The target is the PTS lactose/cellobiose transporter subunit IIA from Gemella, part of a bacterial system that couples sugar uptake to phosphorylation; the sequence shown may be one domain of it. Everything that follows, structures and outcomes alike, is computed rather than measured.

Target sequence: MIKITSMRLIAYAGEAKSKYITAINKAKESQYEEAEKLCLEGDSSFSLAHKVHQKLLTRTANGEELDMDLLLIHAEDQLMSTELFRTLSREFIDLYKRI

The binder is an antibody Fv, a heavy and a light variable domain, and residues are numbered sequentially along each chain.

Starting sequence, and the first parent sequence: VH: EVQLQQSGPELEKPGASVKISCMASGYTFTDFLMNWVKQSNGKSLEWIGNIDPYLDVARYNQKFKDKATLTVDKSSSTAYMQLKSLTSEDSAVYYCARSPLSEGSGLVMDYWGQGTSVTVSS VL: DIVMTQSPATLSVTPGDRVSLSCRASQSIGDYLHWYQQKSHESPRLLIKYNEPVNIPSRFSGSGSGSDFTLSINSVEPEDVGVYYCQNSLYEPTTFGSGTKLEIK

In silico complex, binder last:
């Protein structure tokens, strides 16, 4: 069902985002090795989110009409937000190493 | 009512393999992750890994990646863990435990099976 | 891997006592800390996640953050006998403490 798939996407994307945000906080405390480990763990969770998203895209490519509801829109927003944090967490780690 | 029913005790020789089952009921099997945990000597708990039954993708504790294989059968709502190349170090109680799809983590284990004792005789 | 150190190993108390069980992580895990109870001959049961109770008696509470965490029981009952484990869920692999055995004198 589209609702279950949306919730699953939110869960994996949220897991990744939480790791990326925590990585930034570790970098603030000069714990760069831990920050980098958290980013790698976030990447692992984010990969699962993309697998869920790919299953959704495959359903659309096979002709399934997907009802656009608030939960699906929220799931796509979470995926986008997490991709941004994936990039920003690494930039902040580099920044904190220099300052 | 959520239930995780595990297969019965196993007695095996070193070098053998064993496959433990965990049959889920009372919820939609593919909505939750299934974890496996080893308990040695009735005390130490070690996470072996988990599997997402919807994606059919397992994640492993690195310590166990060459020891355990996690699989699912969606049609019977059953998770499996195979332990290979058994040694006396593998003698333990093994639990399946489900995790909700919740924000941040699939590692919080809200319901546990009754446990399966594995004894490896030398 | 994050080492979770629990103390004391065994805690012998009288019913009605207020008790505190300590859990220390080998490095900061924020608030990604959970508690389980295992009674004799039973499987573990989730008590507290992120220091928040999970359908358990109000006498149980979790506190702490970073690397030092406490499970408190403000009036121990005989049914609380068992082993209590803490769990880190921030770093992979998730890891458990060695447990604190709570027993009644």
């Amino acid at each position: 069902m589209i609702k279950i798939t949306s919730m699953r996407l939110i869960a994996y994307a949220g897991e990744a985002k939480s790791k990326y945000i925590t990585a930034i906080n570790k970098a603030k405390e000069s714990q760069y090795e831990e920050a980098e480990k958290l980013c790698l763990e976030g990447d692992s969770s984010f990969s699962l989110a993309h697998k869920v998203h790919q299953k959704l895209l495959t359903r659309t490519a096979n002709g399934e009409e997907l009802d656009m509801d608030l939960l699906l829109i929220h799931a796509e927003d979470q995926l986008m937000s997490t991709e941004l944090f994936r990039t920003l967490s690494r930039e902040f780690i580099d920044l904190y190493k220099r300052i | 009512e959520v239930q995780l029913q595990q297969s019965g005790p196993e007695l095996e020789k070193p070098g053998a393999s064993v496959k433990i089952s965990c049959m889920a009921s009372g919820y939609t099997f593919t909505d939750f992750l299934m974890n496996w945990v080893k308990q040695s000597n009735g005390k130490s708990l070690e996470w072996i890994g988990n599997i997402d039954p919807y994606l059919d993708v397992a994640r492993y504790n690195q310590k166990f990646k060459d020891k355990a294989t996690l699989t699912v059968d969606k049609s019977s709502s059953t998770a499996y863990m195979q332990l290979k190349s058994l040694t006396s170090e593998d003698s333990a109680v093994y639990y399946c435990a489900r995790s909700p799809l919740s924000e941040g983590s699939g590692l919080v284990m809200d319901y546990w099976g009754q446990g399966t004792s594995v004894t490896v005789s030398s | 891997d994050i080492v979770m150190t629990q103390s004391p190993a065994t805690l012998s108390v009288t019913p009605g006592d207020r008790v505190s069980l300590s859990c220390r992580a080998s490095q900061s895990i924020g608030d990604y800390l959970h508690w389980y109870q295992q009674k004799s001959h039973e499987s573990p049961r989730l008590l507290i996640k992120y220091n928040e109770p999970v359908n358990i008696p109000s006498r149980f509470s979790g506190s702490g953050s970073g690397s030092d965490f406490t499970l408190s029981i403000n009036s121990v009952e005989p049914e609380d006998v068992g082993v209590y484990y803490c769990q880190n869920s921030l770093y992979e692999p998730t890891t458990f403490g060695s447990g604190t055995k709570l027993e009644i004198k």

The site lies on helices of the target. It mixes nonpolar residues (I4, A11, L38, L48, V52) with many charged ones, basic (R8, K19, K26, K37, K51, K55) and acidic (E15, E34, E41). In the starting model the heavy chain covers one side. Its D52 forms a salt bridge with target R8 and a hydrogen bond with Y12, its R59 forms a salt bridge with E15, and its L55 rests among Y12, L48, K51, V52 and K55. Heavy Y54 lies against R8 and K55, and heavy L101 touches R8. The light chain covers the other side, where its Y91 meets E34, K37 and L38, and its E92 pairs with K19 while sitting close to E15, which carries the same charge.

In the first round, a change is made to the binder: heavy Y54L + L101Q. The predicted outcome for binding is a decline, and the parent sequence stays as it was. Y54, in CDR-H2, hydrogen-bonds to target T5 and lies against R8 and K55; L54 keeps only R8. In CDR-H3, Q101 reaches A11 and Y12 as well as R8, more than L101 did. The loss of the aromatic, polar tyrosine side chain may outweigh that gain, but the two swaps are not separated.

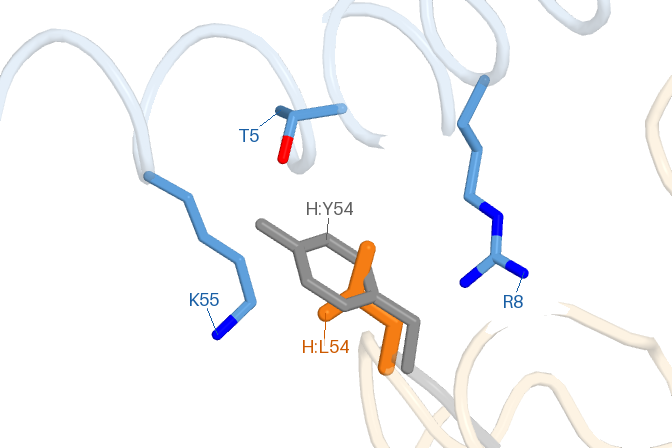
Heavy Y54L, with the old side chain in gray, the new one in orange and target residues T5, R8 and K55 in blue. In every panel, a dashed line is a polar contact in that particular model; some don't hold up in repeat predictions, and the text doesn't count them.

Against the target, heavy L33V makes for a binder predicted to be essentially unchanged, so the swap is not carried forward. Position 33, in CDR-H1, is only marginally in contact with target Y12, before and after. Valine is a slightly smaller nonpolar side chain than leucine, and at the edge of the contact that difference probably matters little.

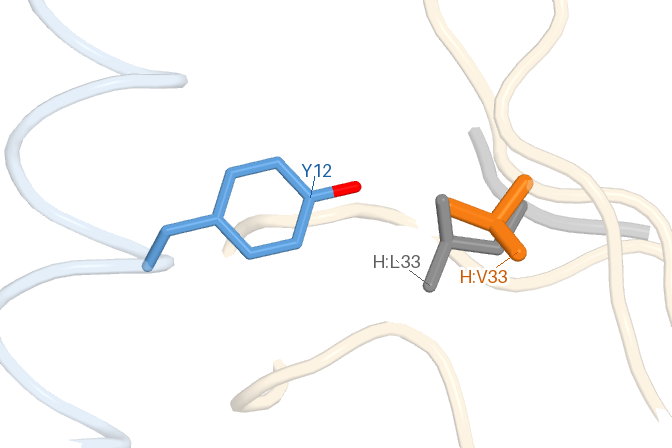
Heavy L33V beside target residue Y12.

The next round joins a heavy-chain swap to a light-chain one, L101F + light Y91F. Against the running best, the pair is predicted to leave a better binder, and it becomes the new parent sequence. In CDR-H3, L101 touches only target R8, whereas F101 also reaches A11 and Y12. In CDR-L3, Y91 sits against E34, K37 and L38, and F91 shifts to T22 and L38. Heavy E103 gains contact with I10 and a hydrogen bond to H74. The larger, aromatic F101 plausibly helps by covering more of the target, though neither swap can be given the credit alone.

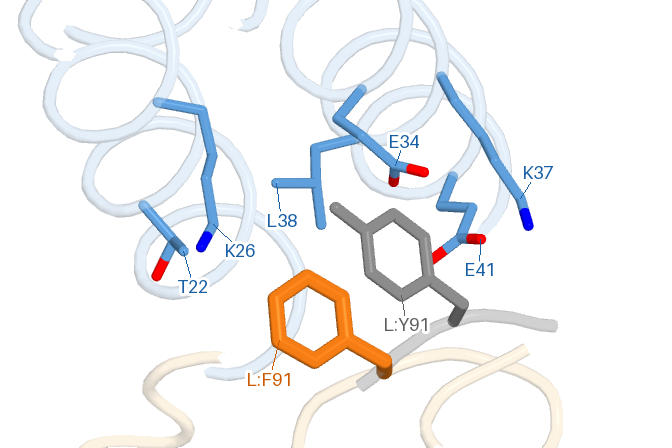
Light Y91F among target residues T22, K26, E34, K37, L38 and E41.

Both chains change again with heavy Y54D + light F91W. The modeled complex suggests that this pair, versus the parent sequence, loosens binding to the target, and it is set aside. D54 still touches R8 and gains salt bridges with R8 and K55, while W91 trades T22 for K26 and keeps L38. Heavy L55 loses its contact with K55. The new charge pairs evidently do not make up for what is lost, perhaps the aromatic surface of Y54, but the light-chain swap may share the blame.

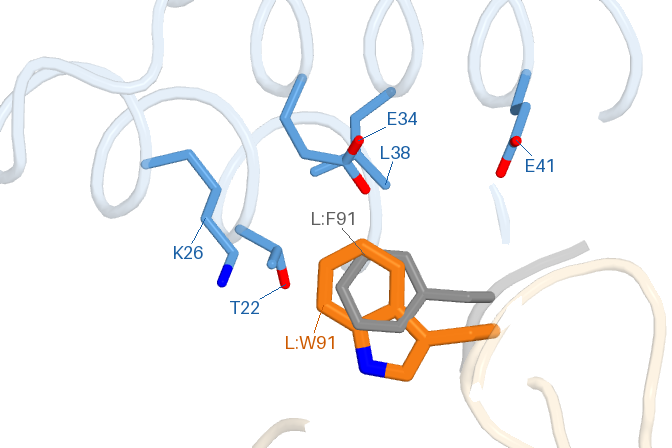
Light F91W among target residues T22, K26, E34, L38 and E41.

Heavy Y54A tests the same heavy-chain position alone. The predicted outcome for engagement of the target is a loss, and the parent sequence is kept. Y54 lies against R8 and K55; A54 retains only a hydrogen bond from its backbone to K55. With no second swap to confuse matters, the likely reason is that alanine is too small to replace the tyrosine ring between two long basic side chains.

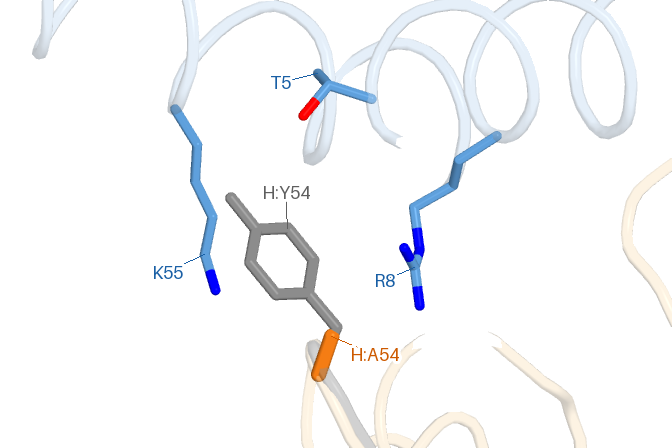
Heavy Y54A near target residues T5, R8 and K55.

In the following round, a change is made to the binder: heavy D52H + F101L. The predicted outcome for binding is a steep decline, and the swaps are dropped. In the parent sequence, D52 forms a salt bridge with R8 and a hydrogen bond with Y12, and F101 covers R8, A11 and Y12. The model cannot place the variant reliably, so there are no new contacts to read. Removing the negative charge opposite R8 is a plausible cause, though the smaller side chain at 101 could also contribute.

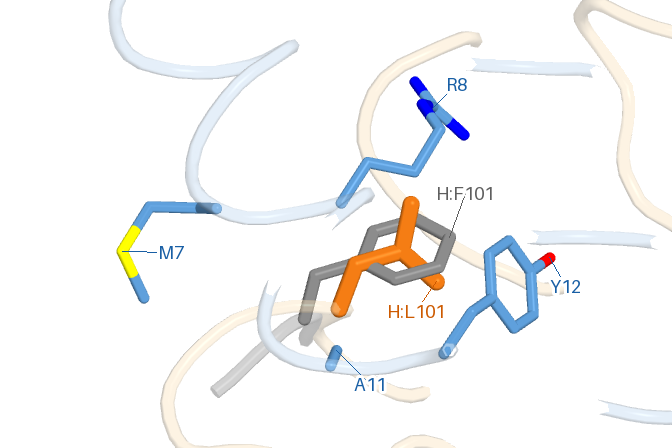
Heavy F101L laid onto the parent sequence's pose, with target residues M7, R8, A11 and Y12.

Against the target, heavy T30G + D31V makes for a worse binder, by prediction, and the parent sequence stands. Both positions are in CDR-H1. The backbone at 30 still hydrogen-bonds to R8, and V31 still touches I4, as D31 did. Heavy E103 loses its hydrogen bond to H74, while the light chain gains backbone hydrogen bonds to K26 and K19. These mixed contacts do not explain the decline, nor do they show which swap is responsible.

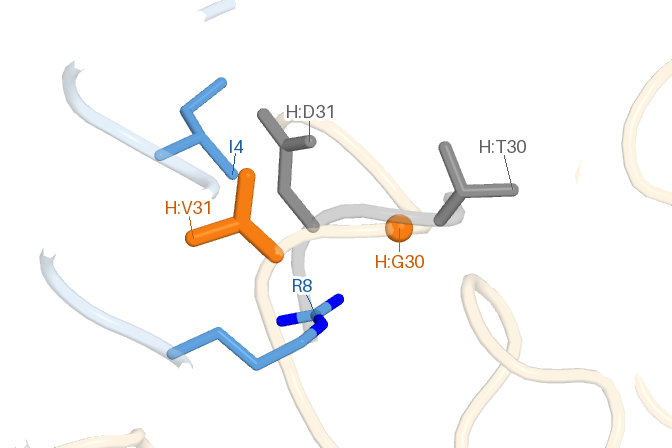
Heavy T30G and D31V near target residues I4 and R8.

Heavy F101W enlarges the aromatic side chain in CDR-H3. Against the running best, it is predicted to leave a poorer binder, so F101 remains. W101 touches the same three target residues as F101, namely R8, A11 and Y12, and heavy L55 even gains contact with Y12. The contacts therefore give no clear reason; the bulkier ring system may simply fit less comfortably.

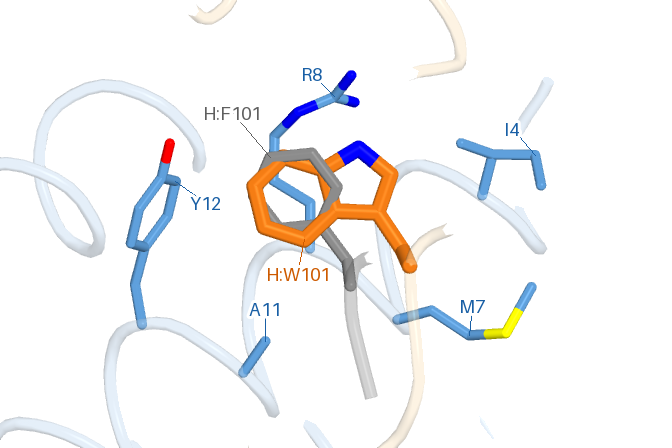
Heavy F101W among target residues I4, M7, R8, A11 and Y12.

The modeled complex suggests that light L90W, versus the parent sequence, does not appreciably change binding to the target, and L90 is retained. In CDR-L3, L90 makes only slight contact with K19 and T22, whereas W90 rests on S18. One modest contact replaces another, which may be why the larger aromatic side chain brings no predicted benefit.

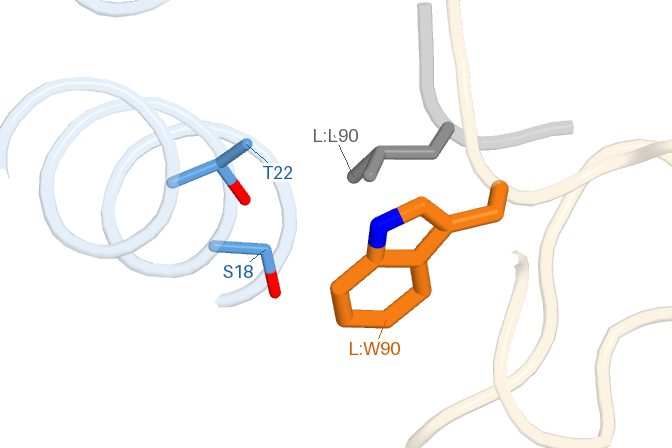
Light L90W near target residues S18 and T22.

Heavy L55G removes a side chain from CDR-H2. The predicted outcome for engagement of the target is a large loss, and the swap is rejected. L55 sits against L48, K51, V52 and K55; G55 keeps only a faint contact with K55. The likely reason is plain: glycine has no side chain with which to cover this partly nonpolar patch.

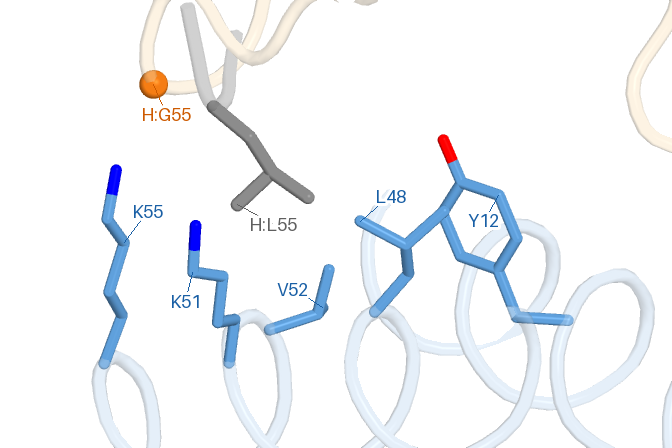
Heavy L55G among target residues Y12, L48, K51, V52 and K55.

Returning to CDR-H1, a change is made to the binder: heavy T30V. The predicted outcome for binding is no real change, and T30 stays in the parent sequence. Residue 30 meets R8 through a backbone hydrogen bond, which V30 keeps. Since the side chain is not what makes this contact, exchanging a polar one for a nonpolar one of similar size probably costs little.

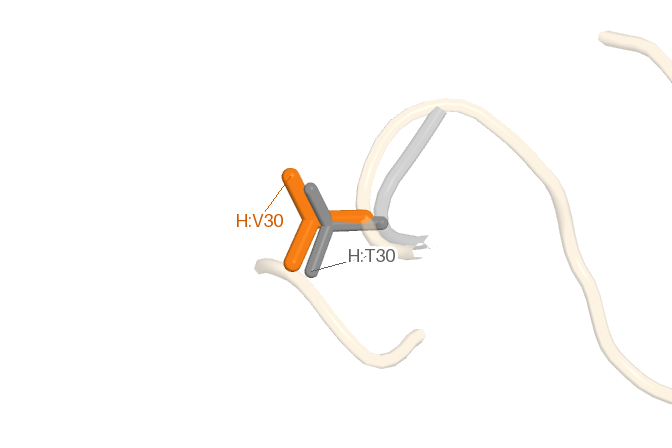
Heavy T30V, with no target residue close enough to be drawn.

Against the target, heavy T30G + L55I makes for a worse binder in the model's estimate, and neither swap is kept. G30 preserves the backbone hydrogen bond to R8, and I55 touches the same L48, K51, V52 and K55 as L55. The only listed loss is the hydrogen bond between heavy E103 and H74. The contacts at the swapped positions do not account for the decline, and the swaps cannot be told apart.

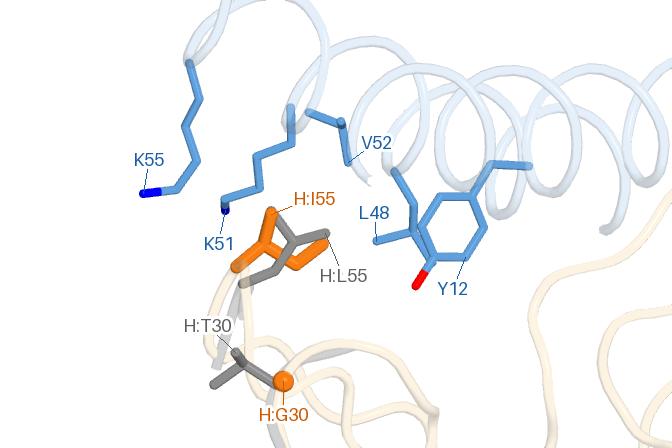
Heavy T30G and L55I, with target residues Y12, L48, K51, V52 and K55.

Position 55 next receives a charge, with heavy L55E. Against the running best, it is predicted to leave a far poorer binder, and L55 is kept. E55 gains a salt bridge and a backbone hydrogen bond with K55 and touches R8 and V52, but gives up L48 and K51. Heavy Y54 also loses K55. Glutamate's charge suits the lysine, yet it is probably a poor substitute for a nonpolar side chain beside L48 and V52.

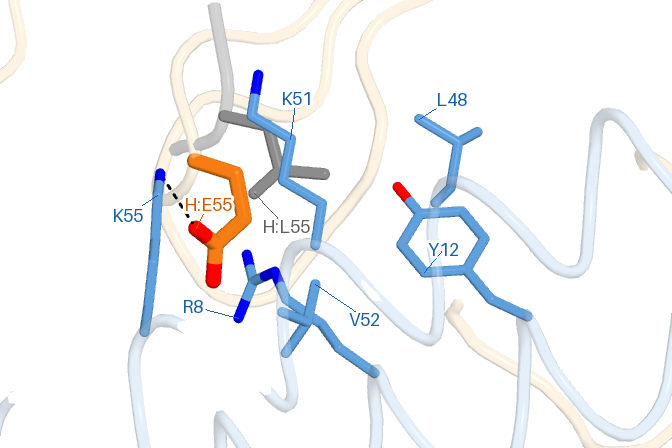
Heavy L55E among target residues R8, Y12, L48, K51, V52 and K55.

The modeled complex suggests that heavy G106L, versus the parent sequence, tightens binding to the target, and the swap is carried forward. G106, in CDR-H3, has no steady contact with the target, whereas L106 reaches A11, Y12 and E15. Light S28, L90 and E92 gain backbone hydrogen bonds to K26, K19 and K37, while heavy E103 loses its bond to H74. The likely gain is nonpolar surface placed where there was none.

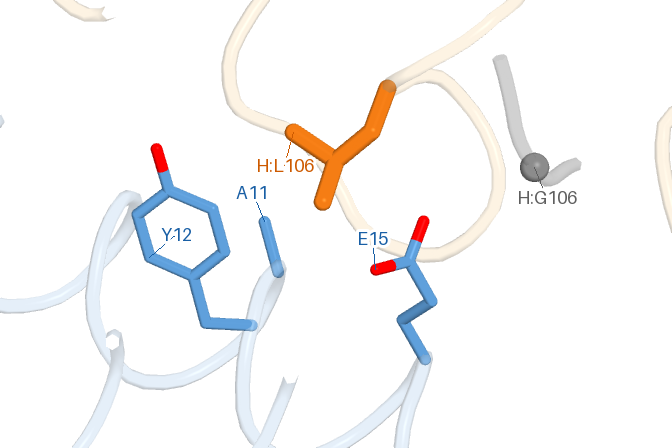
Heavy G106L, the old binder laid onto the new pose, with target residues A11, Y12 and E15.

Heavy L55N puts a polar, uncharged side chain at position 55. The predicted outcome for engagement of the target is a loss, and the parent sequence is unchanged. L55 now rests against K51, V52 and K55; N55 only grazes V52 and K55, and heavy Y54 loses K55. Asparagine is smaller and more polar than leucine, which probably suits this patch less well.

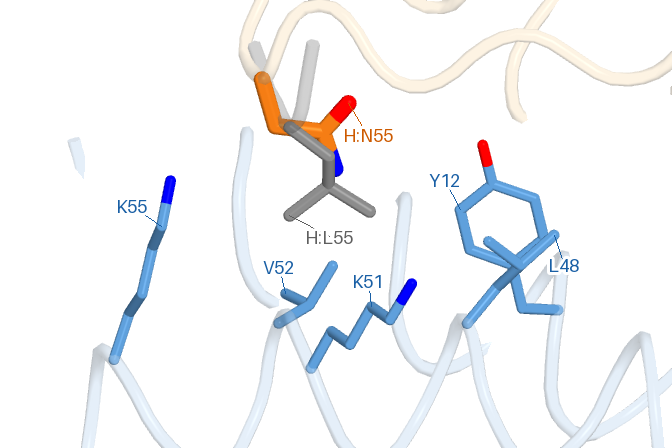
Heavy L55N among target residues Y12, L48, K51, V52 and K55.

Another change is made to the binder: heavy L106F. The predicted outcome for binding is a decline, and L106 stays. F106 meets the same A11, Y12 and E15. Across the interface, however, light S28, Y32 and L90 lose their hydrogen bonds to K26, S18 and K19. The larger aromatic ring may disturb how the two chains sit together on the target, though this is only an inference.

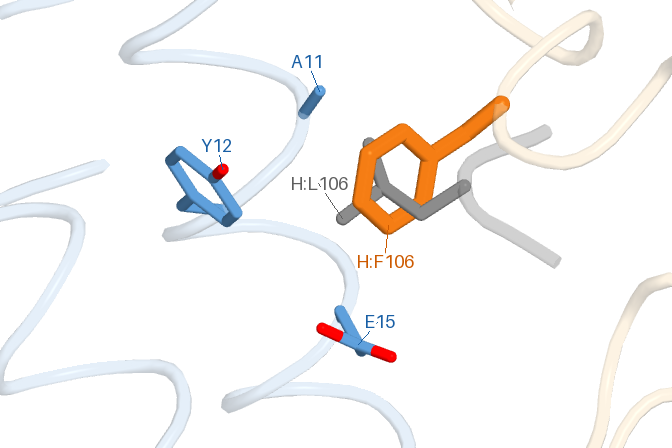
Heavy L106F among target residues A11, Y12 and E15.

The best design is therefore the parent sequence carrying heavy L101F, heavy G106L and light Y91F, predicted to be a far better binder than the starting sequence.

Final sequence: VH: EVQLQQSGPELEKPGASVKISCMASGYTFTDFLMNWVKQSNGKSLEWIGNIDPYLDVARYNQKFKDKATLTVDKSSSTAYMQLKSLTSEDSAVYYCARSPFSEGSLLVMDYWGQGTSVTVSS VL: DIVMTQSPATLSVTPGDRVSLSCRASQSIGDYLHWYQQKSHESPRLLIKYNEPVNIPSRFSGSGSGSDFTLSINSVEPEDVGVYYCQNSLFEPTTFGSGTKLEIK

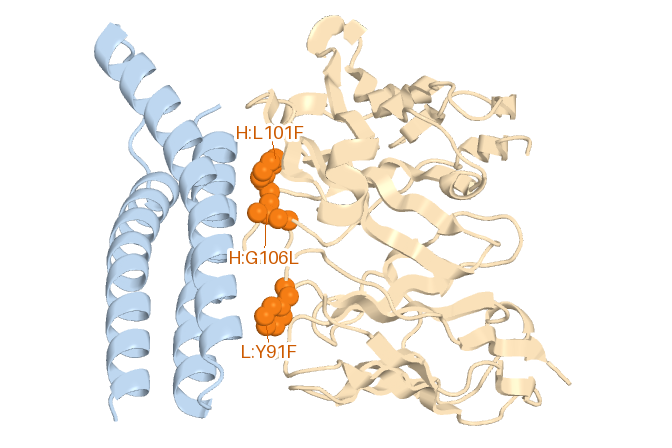
The whole final complex, target in pale blue and binder in pale orange, with the side chains that differ from the start as orange spheres.

Taken together, the predictions favor a binder that matches this site's mixture of nonpolar and charged surface. Heavy 55 carries much of the interface and favors leucine: glycine, glutamate and asparagine all fare worse there, and isoleucine does so in company with T30G. Heavy 54 favors tyrosine, since alanine alone is predicted to weaken binding and leucine and aspartate do no better in pairs; a salt bridge to K55 does not rescue either position. In CDR-H3, leucine at 106 is favored over both glycine and phenylalanine. Phenylalanine at 101 is favored over tryptophan, but its advantage over leucine is less certain because other swaps came with it, as they did with light F91.

Opposite charges also look worth keeping: heavy D52 facing R8, heavy R59 facing E15 and light E92 facing K19. The evidence for D52 is confounded, and the other two were never varied. Heavy 30 tolerates valine, and heavy 33 and light 90 seem equally permissive. What to avoid is shrinking or charging the side chain at heavy 55, removing the ring at heavy 54, and assuming that a larger aromatic will always improve a contact already made.